User: The target is a DUF3124 domain-containing protein from Pseudomonadota.

Target sequence: MTVLPRRDLVAALLLTITASCVQAQGSPATTPSLPPVPTPTALYPGSGTASSYSSPSGVALYSWQSLYLPIHSHLYHGEINARTGKPAETLVSAHVSIRNTDPRASLQVTSARYYNTEGKLLREFLSRPQSVAPLGTYELFVPRTDTSGGSGANFIIEWVAERPINAPLVEALHADIREARTLLFITTAQPIHLR

Starting nanobody, numbered sequentially: QVQLQESGGGLVQAGGSLRLSCAASERTSSIKAMGWFRQAPGREREFLAQIYWNLPFKYYAESVKDRTTISRDNAKNTVYLEMNNLNADDTGIYFCAASESYGSFEVEGYLYWGQGTQVTVSS

In silico complex, binder last:
Amino acid sequence: MTVLPRRDLVAALLLTITASCVQAQGSPATTPSLPPVPTPTALYPGSGTASSYSSPSGVALYSWQSLYLPIHSHLYHGEINARTGKPAETLVSAHVSIRNTDPRASLQVTSARYYNTEGKLLREFLSRPQSVAPLGTYELFVPRTDTSGGSGANFIIEWVAERPINAPLVEALHADIREARTLLFITTAQPIHLR
Amino acid sequence: QVQLQESGGGLVQAGGSLRLSCAASERTSSIKAMGWFRQAPGREREFLAQIYWNLPFKYYAESVKDRTTISRDNAKNTVYLEMNNLNADDTGIYFCAASESYGSFEVEGYLYWGQGTQVTVSS
């Protein structure tokens, strides 16, 4: 299965040679008769309120969100070491997925900022907005050897869409896979107000 | 530092149209969005429309979406606002603004502002 929507730069580089923009990837984004995007006057997205609309199914729809995703560059476990005063520590990688759950519309991931345990910005992972096709996924990766985040790191991920859509599902799969053992766990992003 | 200059304001008859331009002195990589706001006498600034430099998305305030168009000319670092079927409630000072954020729809999300251009709708 695993036919991935062609992400440009990062994800596409793993397997695809050609980068492509919104329209070249077969997105339905360019429908000429589409009505204007709903106005934000009924919504206050910049004041820390996400844009939302009700759908017939009762599922809230959004045209943009800011999302907080917990990240662990390592985890503490075991007992406290009597010599160091600290618990054992295992480094993990973080495989971030931003899954467009909308079956019809694309979204643009506009920012993925990585912060350490103290809340300091370490890096913006995107050099430009990344299109995510309907039901597609955009992925980011923090290697196990990157310890700069700490156990209380996070991504702030922002996305926009031309019209209200199903919100993306954003997760980080943390892993340390060894021949003798496997550590896996998932954190899930939550919407936040940016102000 | 970017500077914004609006033009195209003035006196307009009710039922008429306005066409405003906003020239930016430069386009830096940090500027993501351009917006139009207005301020009627005795009221707070009100969002009208937003456009991105690098995405084709446009956003409009609900109260004006059916008669308003925002557009841009990247070669001229210029953003335009067209609004039709004007009425007296459209009278006010119209401001162009620039944001370093993609999710900025409020005054606080915009860092750079023009001086504004007066639009007066007579009936």
């Amino acid at each position: 299965m695993t036919v991935l929507p062609r992400r440009d730069l990062v994800a596409a580089l793993l397997l695809t040679i050609t980068a492509s923009c919104v329209q070249a990837q077969g997105s339905p984004a360019t429908t000429p008769s589409l009505p204007p995007v709903p106005t934000p006057t009924a919504l206050y997205p910049g004041s820390g309120t996400a844009s939302s609309y009700s759908s017939p199914s009762g599922v809230a729809l959004y045209s943009w969100q800011s999302l907080y995703l917990p990240i662990h560059s390592h985890l503490y476990h075991g007992e406290i070491n009597a010599r160091t005063g600290k618990p054992a520590e295992t480094l993990v990688s973080a495989h971030v997925s931003i899954r467009n759950t909308d079956p019809r519309a694309s979204l643009q991931v506009t920012s993925a900022r990585y912060y350490n345990t103290e809340g300091k910005l370490l890096r913006e992972f995107l050099s430009r907005p990344q299109s995510v096709a309907p039901l597609g996924t955009y992925e980011l990766f923090v290697p196990r050897t990157d310890t700069s985040g700490g156990s209380g790191a996070n991504f702030i991920i922002e996305w926009v869409a031309e019209r209200p859509i199903n919100a993306p599902l954003v997760e980080a799969l943390h892993a340390d896979i060894r021949e003798a053992r496997t550590l896996l766990f998932i954190t899930t992003a939550q919407p936040i107000h940016l102000r | 530092q970017v500077q914004l200059q609006e033009s195209g304001g003035g006196l307009v008859q009710a039922g008429g149209s306005l066409r405003l331009s906003c020239a930016a002195s430069e386009r830096t990589s940090s500027i993501k969005a351009m917006g139009w706001f207005r301020q009627a006498p005795g009221r707070e600034r009100e969002f009208l429309a937003q456009i991105y430099w690098n995405l084709p998305f446009k956003y409009y305030a609900e109260s004006v979406k059916d008669r308003t168009t925002i557009s841009r000319d990247n070669a001229k670092n210029t953003v335009y606002l067209e609004m039709n079927n004007l009425n007296a409630d459209d009278t006010g000072i119209y401001f162009c603004a620039a944001s370093e954020s993609y999710g900025s729809f409020e005054v606080e999300g915009y860092l750079y502002w023009g001086q504004g251009t007066q639009v007066t709708v007579s009936s």

Reply: All structures and binding effects here are computed predictions, not measurements.

User: What does Gly103Lys in the binder's CDR3 do?

Reply: Computed binding goes down. Gly103 only grazes target Trp64, and the mutant has no reliable pose to show what lysine does there. The starting design remains the baseline.

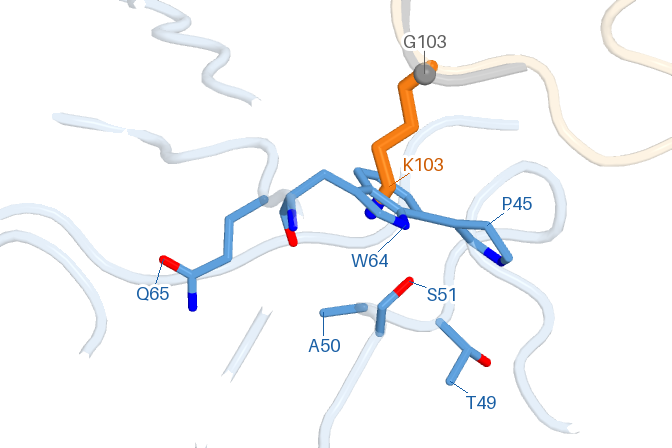
Gly103Lys on the earlier pose near Thr49 and Trp64, with the old residue gray, the new orange and target residues blue. Here and below, any dashes link polar atoms that lie close in one sampled model; the text follows the consensus of the predictions, so the two can differ.

User: What about Leu55His with Phe57Asn in CDR2?

Reply: Predicted affinity decreases. Binder Leu55 rests against target Gln108 and Pro129, and Phe57 against Gln108, Val160, Ala161 and Glu162. The mutant cannot be placed confidently, perhaps because polar replacements cover this patch poorly.

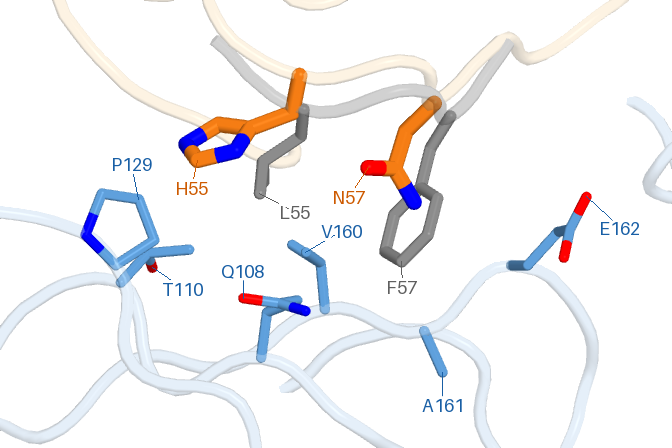
Leu55His and Phe57Asn on the earlier pose, near target Gln108, Pro129 and Val160.

User: And Lys58Ser in CDR2 with Ser104Pro in CDR3?

Reply: This pair is predicted to strengthen binding and joins the baseline. Lys58 brushes target Val37, while Ser58 and both versions of binder position 104 lack steady contacts. The pose shifts. Proline may stiffen CDR3, but the contacts don't explain the gain, and neither mutation can be credited alone.

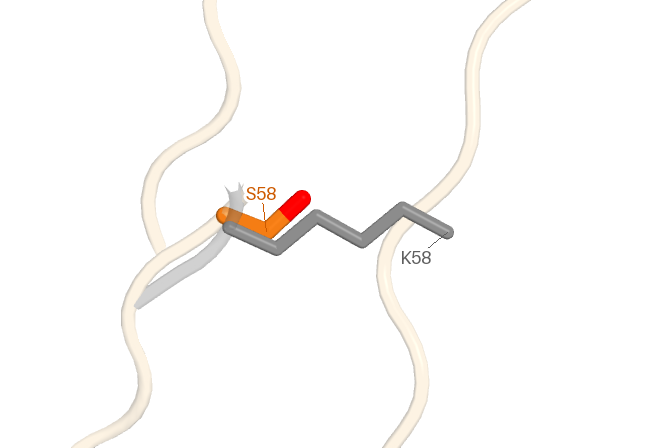
Lys58Ser, with the old binder overlaid on the new pose and no target residue close enough to draw.

User: How does Phe57His fare alone?

Reply: Computed binding drops sharply. Phe57 lies against target Val160, Ala161 and Glu162, whereas the mutant finds no dependable pose. Histidine is smaller and more polar, so being aromatic is apparently not enough.

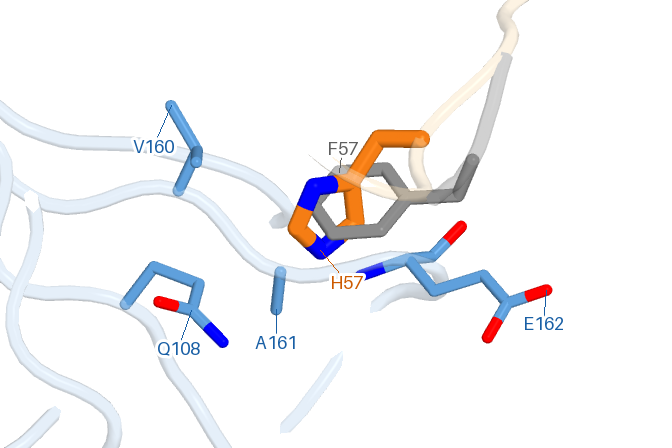
Phe57His on the earlier pose, beside target Val160, Ala161 and Glu162.

User: What about Leu55Val with Phe57Leu?

Reply: Predicted affinity decreases greatly. The baseline's packing around target Pro129 and Val160 gives way to an uncertain pose. Both replacements are hydrophobic but smaller, suggesting that reach and shape matter at one or both positions.

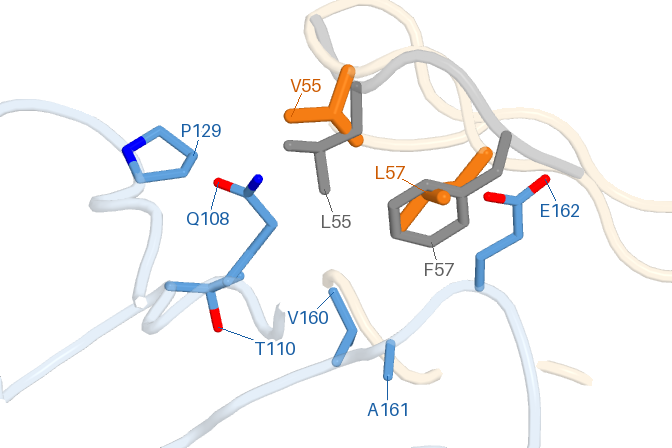
Leu55Val and Phe57Leu on the earlier pose, near target Gln108, Pro129 and Val160.

User: And Tyr59Asn in CDR2 with Glu106Asp in CDR3?

Reply: Computed binding goes up, and both are carried forward. Tyr59 hydrogen-bonds to the backbone of target Ala161; in a different pose, Asn59 bonds to the backbones of Ala161 and Glu162. Neither acid at binder position 106 makes steady contact here. A small amide may suit this target loop, though the pair doesn't isolate its effect.

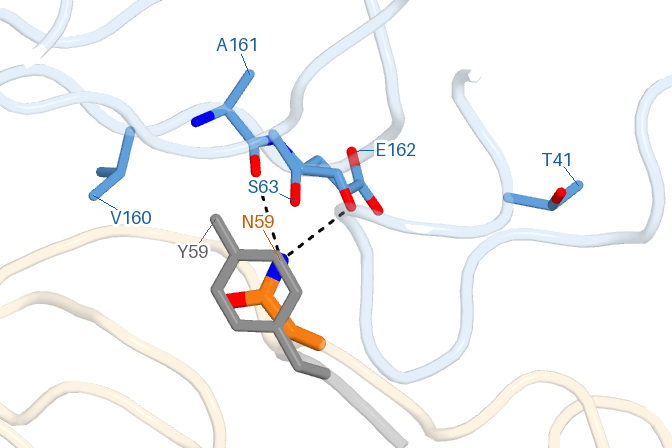
Tyr59Asn beside target Val160, Ala161 and Glu162.

User: What does Gly109Ser in CDR3 do?

Reply: It is predicted to weaken binding severely. Gly109 has no consistent target contact and the mutant has no trustworthy pose, so contacts leave this loss unexplained.

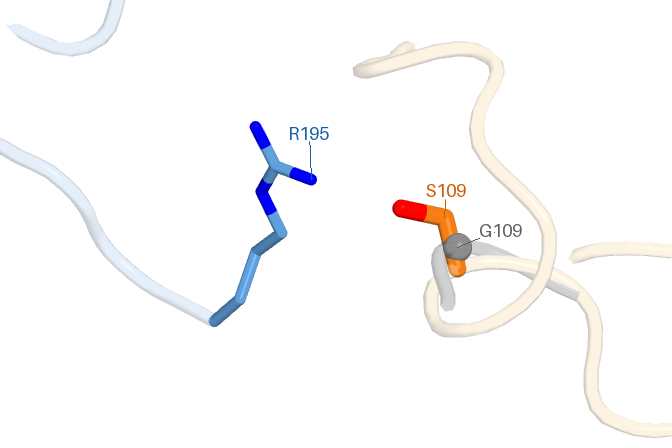
Gly109Ser on the earlier pose, near target Arg195.

User: How about Tyr52Val with Leu55Thr in CDR2?

Reply: Computed binding falls steeply. Tyr52 skims target Val160 and Leu55 sits against Gln108 and Pro129, but the mutant's placement is uncertain. The shorter, beta-branched side chains may lose packing or distort CDR2.

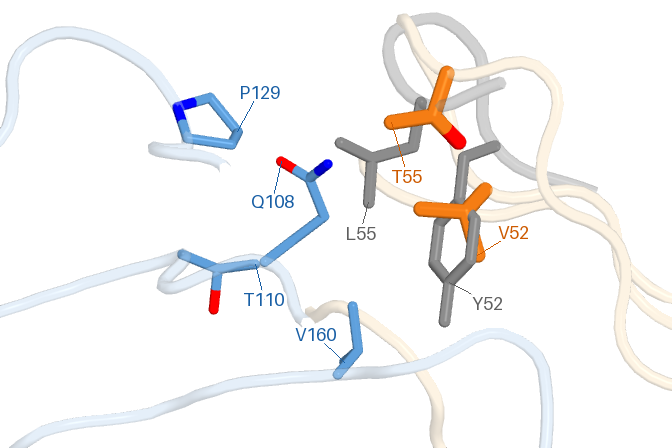
Tyr52Val and Leu55Thr on the earlier pose, near target Gln108, Pro129 and Val160.

User: What if Asn59Tyr restores the original residue?

Reply: Predicted affinity is essentially unchanged, and the baseline keeps Asn59. In a different pose, tyrosine retains the backbone hydrogen bond to target Ala161 but lacks that to Glu162. Asparagine alone therefore probably doesn't account for the earlier gain.

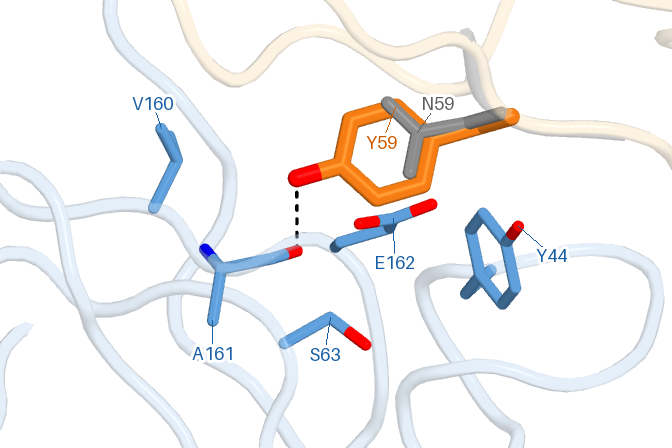
Asn59Tyr near target Ala161 and Glu162, with the old binder overlaid on the new pose.

User: And Phe105Tyr with Asp106Gln in CDR3?

Reply: Computed binding goes down. Phe105 contacts target Pro45 and Ser63, while Tyr105 meets Trp64 in a shifted pose. Neither Asp106 nor Gln106 engages the target steadily. The relocated ring or the lost charge could be responsible.

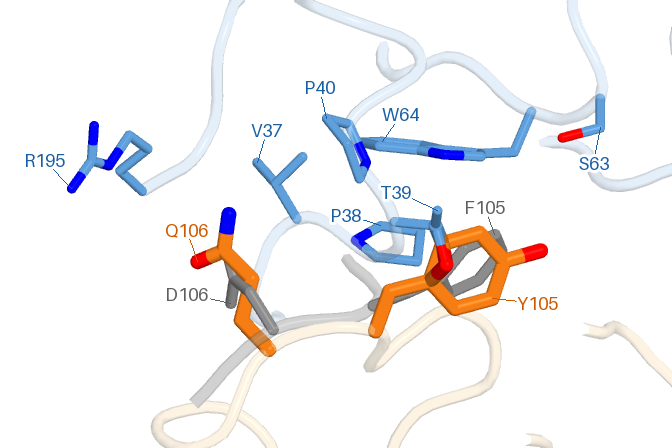
Phe105Tyr and Asp106Gln with target Ser63, Trp64 and Arg195.

User: What about Leu55Phe with Pro104Leu?

Reply: Predicted affinity decreases sharply. In the baseline, Leu55 fits against target Gln108 and Pro129, and Pro104 now leans on Trp64. No convincing pose emerges for the mutant; crowding at 55 or a looser CDR3 might be why.

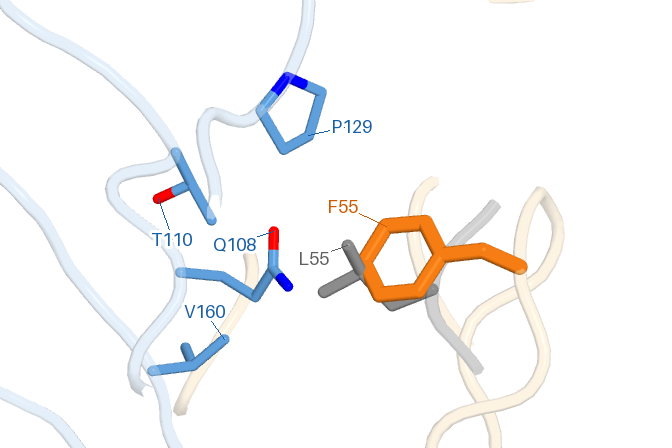
Leu55Phe on the earlier pose, near target Gln108 and Pro129.

User: What does Gly103Lys do on the current baseline?

Reply: Computed binding goes up greatly, making this mutant the baseline. Where glycine hardly reaches target Trp64, lysine packs against it, plausibly laying its long hydrocarbon stem on the ring. As the pose shifts, binder Asn54 gains contact with target Pro129, and Pro104 with Val160. Binder Phe57 leaves Gln108, and Asn59 loses its bond to Ala161. The same mutation hurt the starting design, so its benefit seems to depend on the intervening changes.

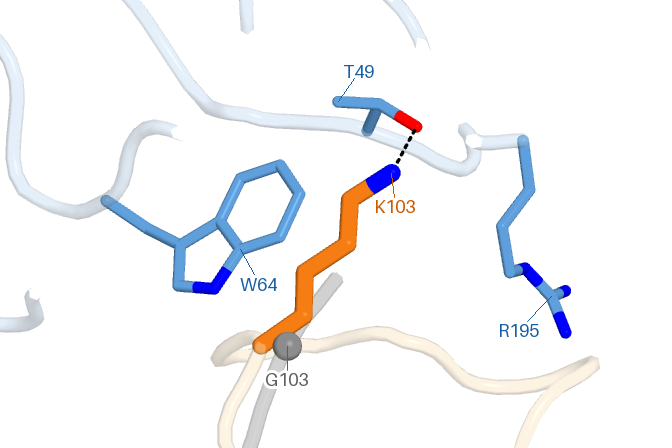
Gly103Lys with target Thr49, Trp64 and Arg195.

User: How about Phe57Arg with Gly109Glu?

Reply: The pair is predicted to weaken binding greatly. Phe57 covers target Val160 through Glu162, and Gly109 grazes Arg195. Although the new charges look complementary to Glu162 and Arg195, no reliable pose supports such pairing.

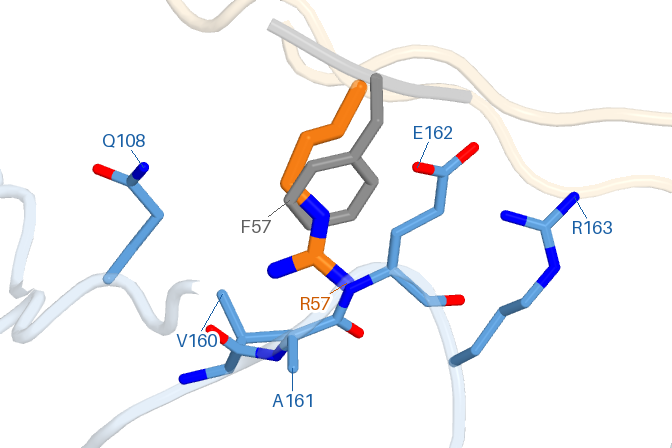
Phe57Arg on the earlier pose, near target Val160, Glu162 and Arg163.

User: And Phe57Arg with Pro104Asp?

Reply: Computed binding again drops steeply. Charged groups replace the binder's nonpolar rings, Phe57 on target Val160 through Glu162 and Pro104 on Trp64 and Val160. The pose becomes uncertain, possibly because burying charge there is costly.

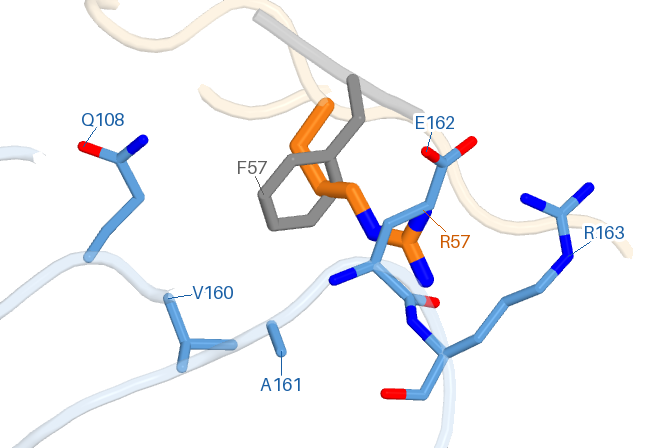
Phe57Arg overlaid on the earlier pose, beside target Val160, Ala161 and Glu162.

User: What about Lys103Met with Gly109Tyr?

Reply: There is a large decrease in predicted affinity. Met103 keeps lysine's contact with target Trp64 and adds Glu158, while Tyr109 presses on Arg195, which glycine only brushes. The pose shifts, with binder Phe105 gaining Trp64 and Pro104 losing Val160. The added contacts don't explain the outcome; lost charge at 103 or bulk at 109 may outweigh them.

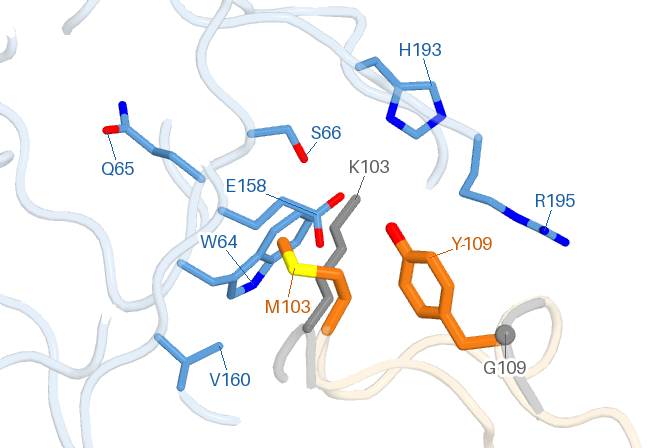
Lys103Met and Gly109Tyr near target Trp64, Glu158 and Arg195, with the old binder overlaid on the new pose.

User: How does Phe57Lys fare alone?

Reply: Computed binding falls far below the baseline's. The ring's packing on target Val160 through Glu162 gives way to an unresolved pose. A flexible, charged chain seems a poor substitute for a broad nonpolar face.

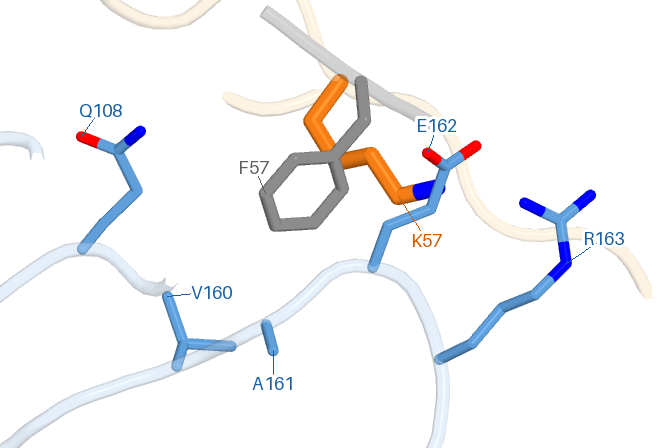
Phe57Lys on the earlier pose, near target Val160, Ala161 and Glu162.

User: And Phe105Tyr with Gly109Ala?

Reply: Predicted affinity holds about level, so the baseline stays. Phe105 lightly touches target Pro45 and Gly48; Tyr105 is similarly loose against Gly48, Ala50, Ser63 and Glu162. Ala109 lacks glycine's faint contact with Arg195. In the shifted pose, binder Asn59 regains its bond to Ala161, while Asn54 leaves Pro129 and Asp106 loses the salt bridge it makes to target Arg195 in the baseline. These changes may offset each other.

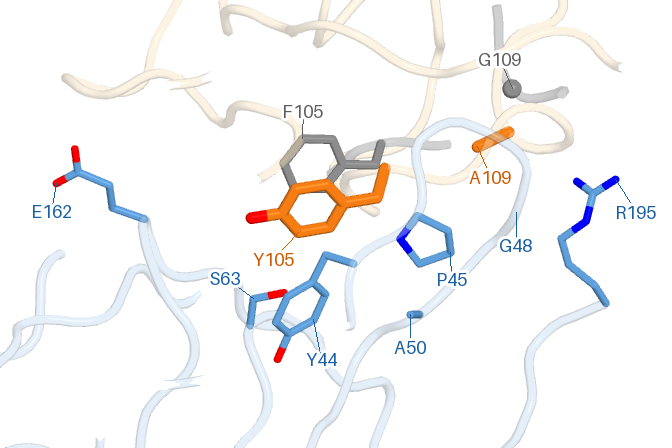
Phe105Tyr and Gly109Ala with target Pro45, Gly48, Ser63 and Arg195.

User: What about Asn54Lys with Phe57Ser in CDR2?

Reply: Together they are predicted to weaken binding severely. Asn54 rests on target Pro129 and Phe57 on Val160 through Glu162, but the mutant cannot be positioned reliably. Losing the ring could be enough, though Lys54 may contribute.

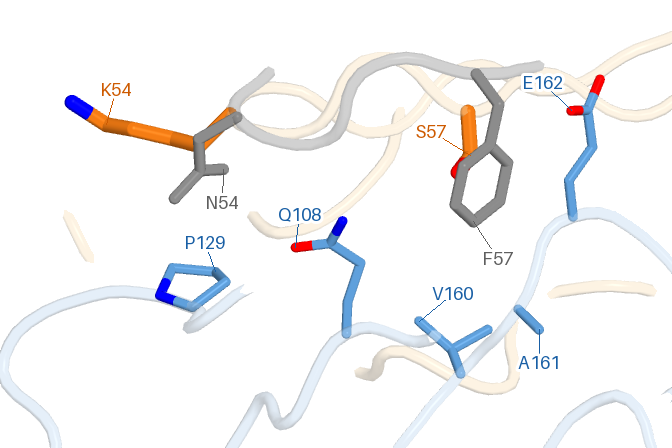
Asn54Lys and Phe57Ser on the earlier pose, near target Pro129, Val160 and Glu162.

User: Which design is best overall?

Reply: The one carrying Lys58Ser, Tyr59Asn, Gly103Lys, Ser104Pro and Glu106Asp. Its predicted affinity is far above the starting design's, and its interface is modelled confidently.

Final sequence: QVQLQESGGGLVQAGGSLRLSCAASERTSSIKAMGWFRQAPGREREFLAQIYWNLPFSNYAESVKDRTTISRDNAKNTVYLEMNNLNADDTGIYFCAASESYKPFDVEGYLYWGQGTQVTVSS

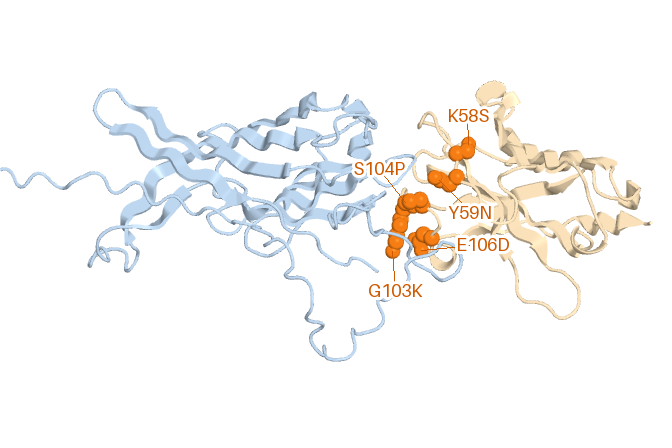
The whole final complex, with the target pale blue, the binder pale orange and side chains that differ from the start as orange spheres.

User: What does this target want from a binder?

Reply: In CDR2, the predictions favor a large, nonpolar ring at binder position 57, against target Val160, Ala161 and Glu162. Binder Asn54 and Leu55, with Tyr102 from CDR3, gather around target Pro129, with leucine also reaching Gln108 and tyrosine Thr110. Leucine looks safest at 55, although it never changes alone. Position 59 hydrogen-bonds to the target backbone, with asparagine and tyrosine comparable where compared.

In CDR3, they favor a long lysine at 103 and a compact proline at 104 against target Trp64, with lysine's benefit appearing only once the other retained mutations are present. An acidic Asp106 pairs with target Arg195, though a mutant lacking that bridge fares similarly.

The predictions argue against smaller, polar or charged residues at 57, and for caution at 109: alanine is tolerated alongside Phe105Tyr, but serine alone sharply lowers computed binding, as do pairs containing glutamate or tyrosine there.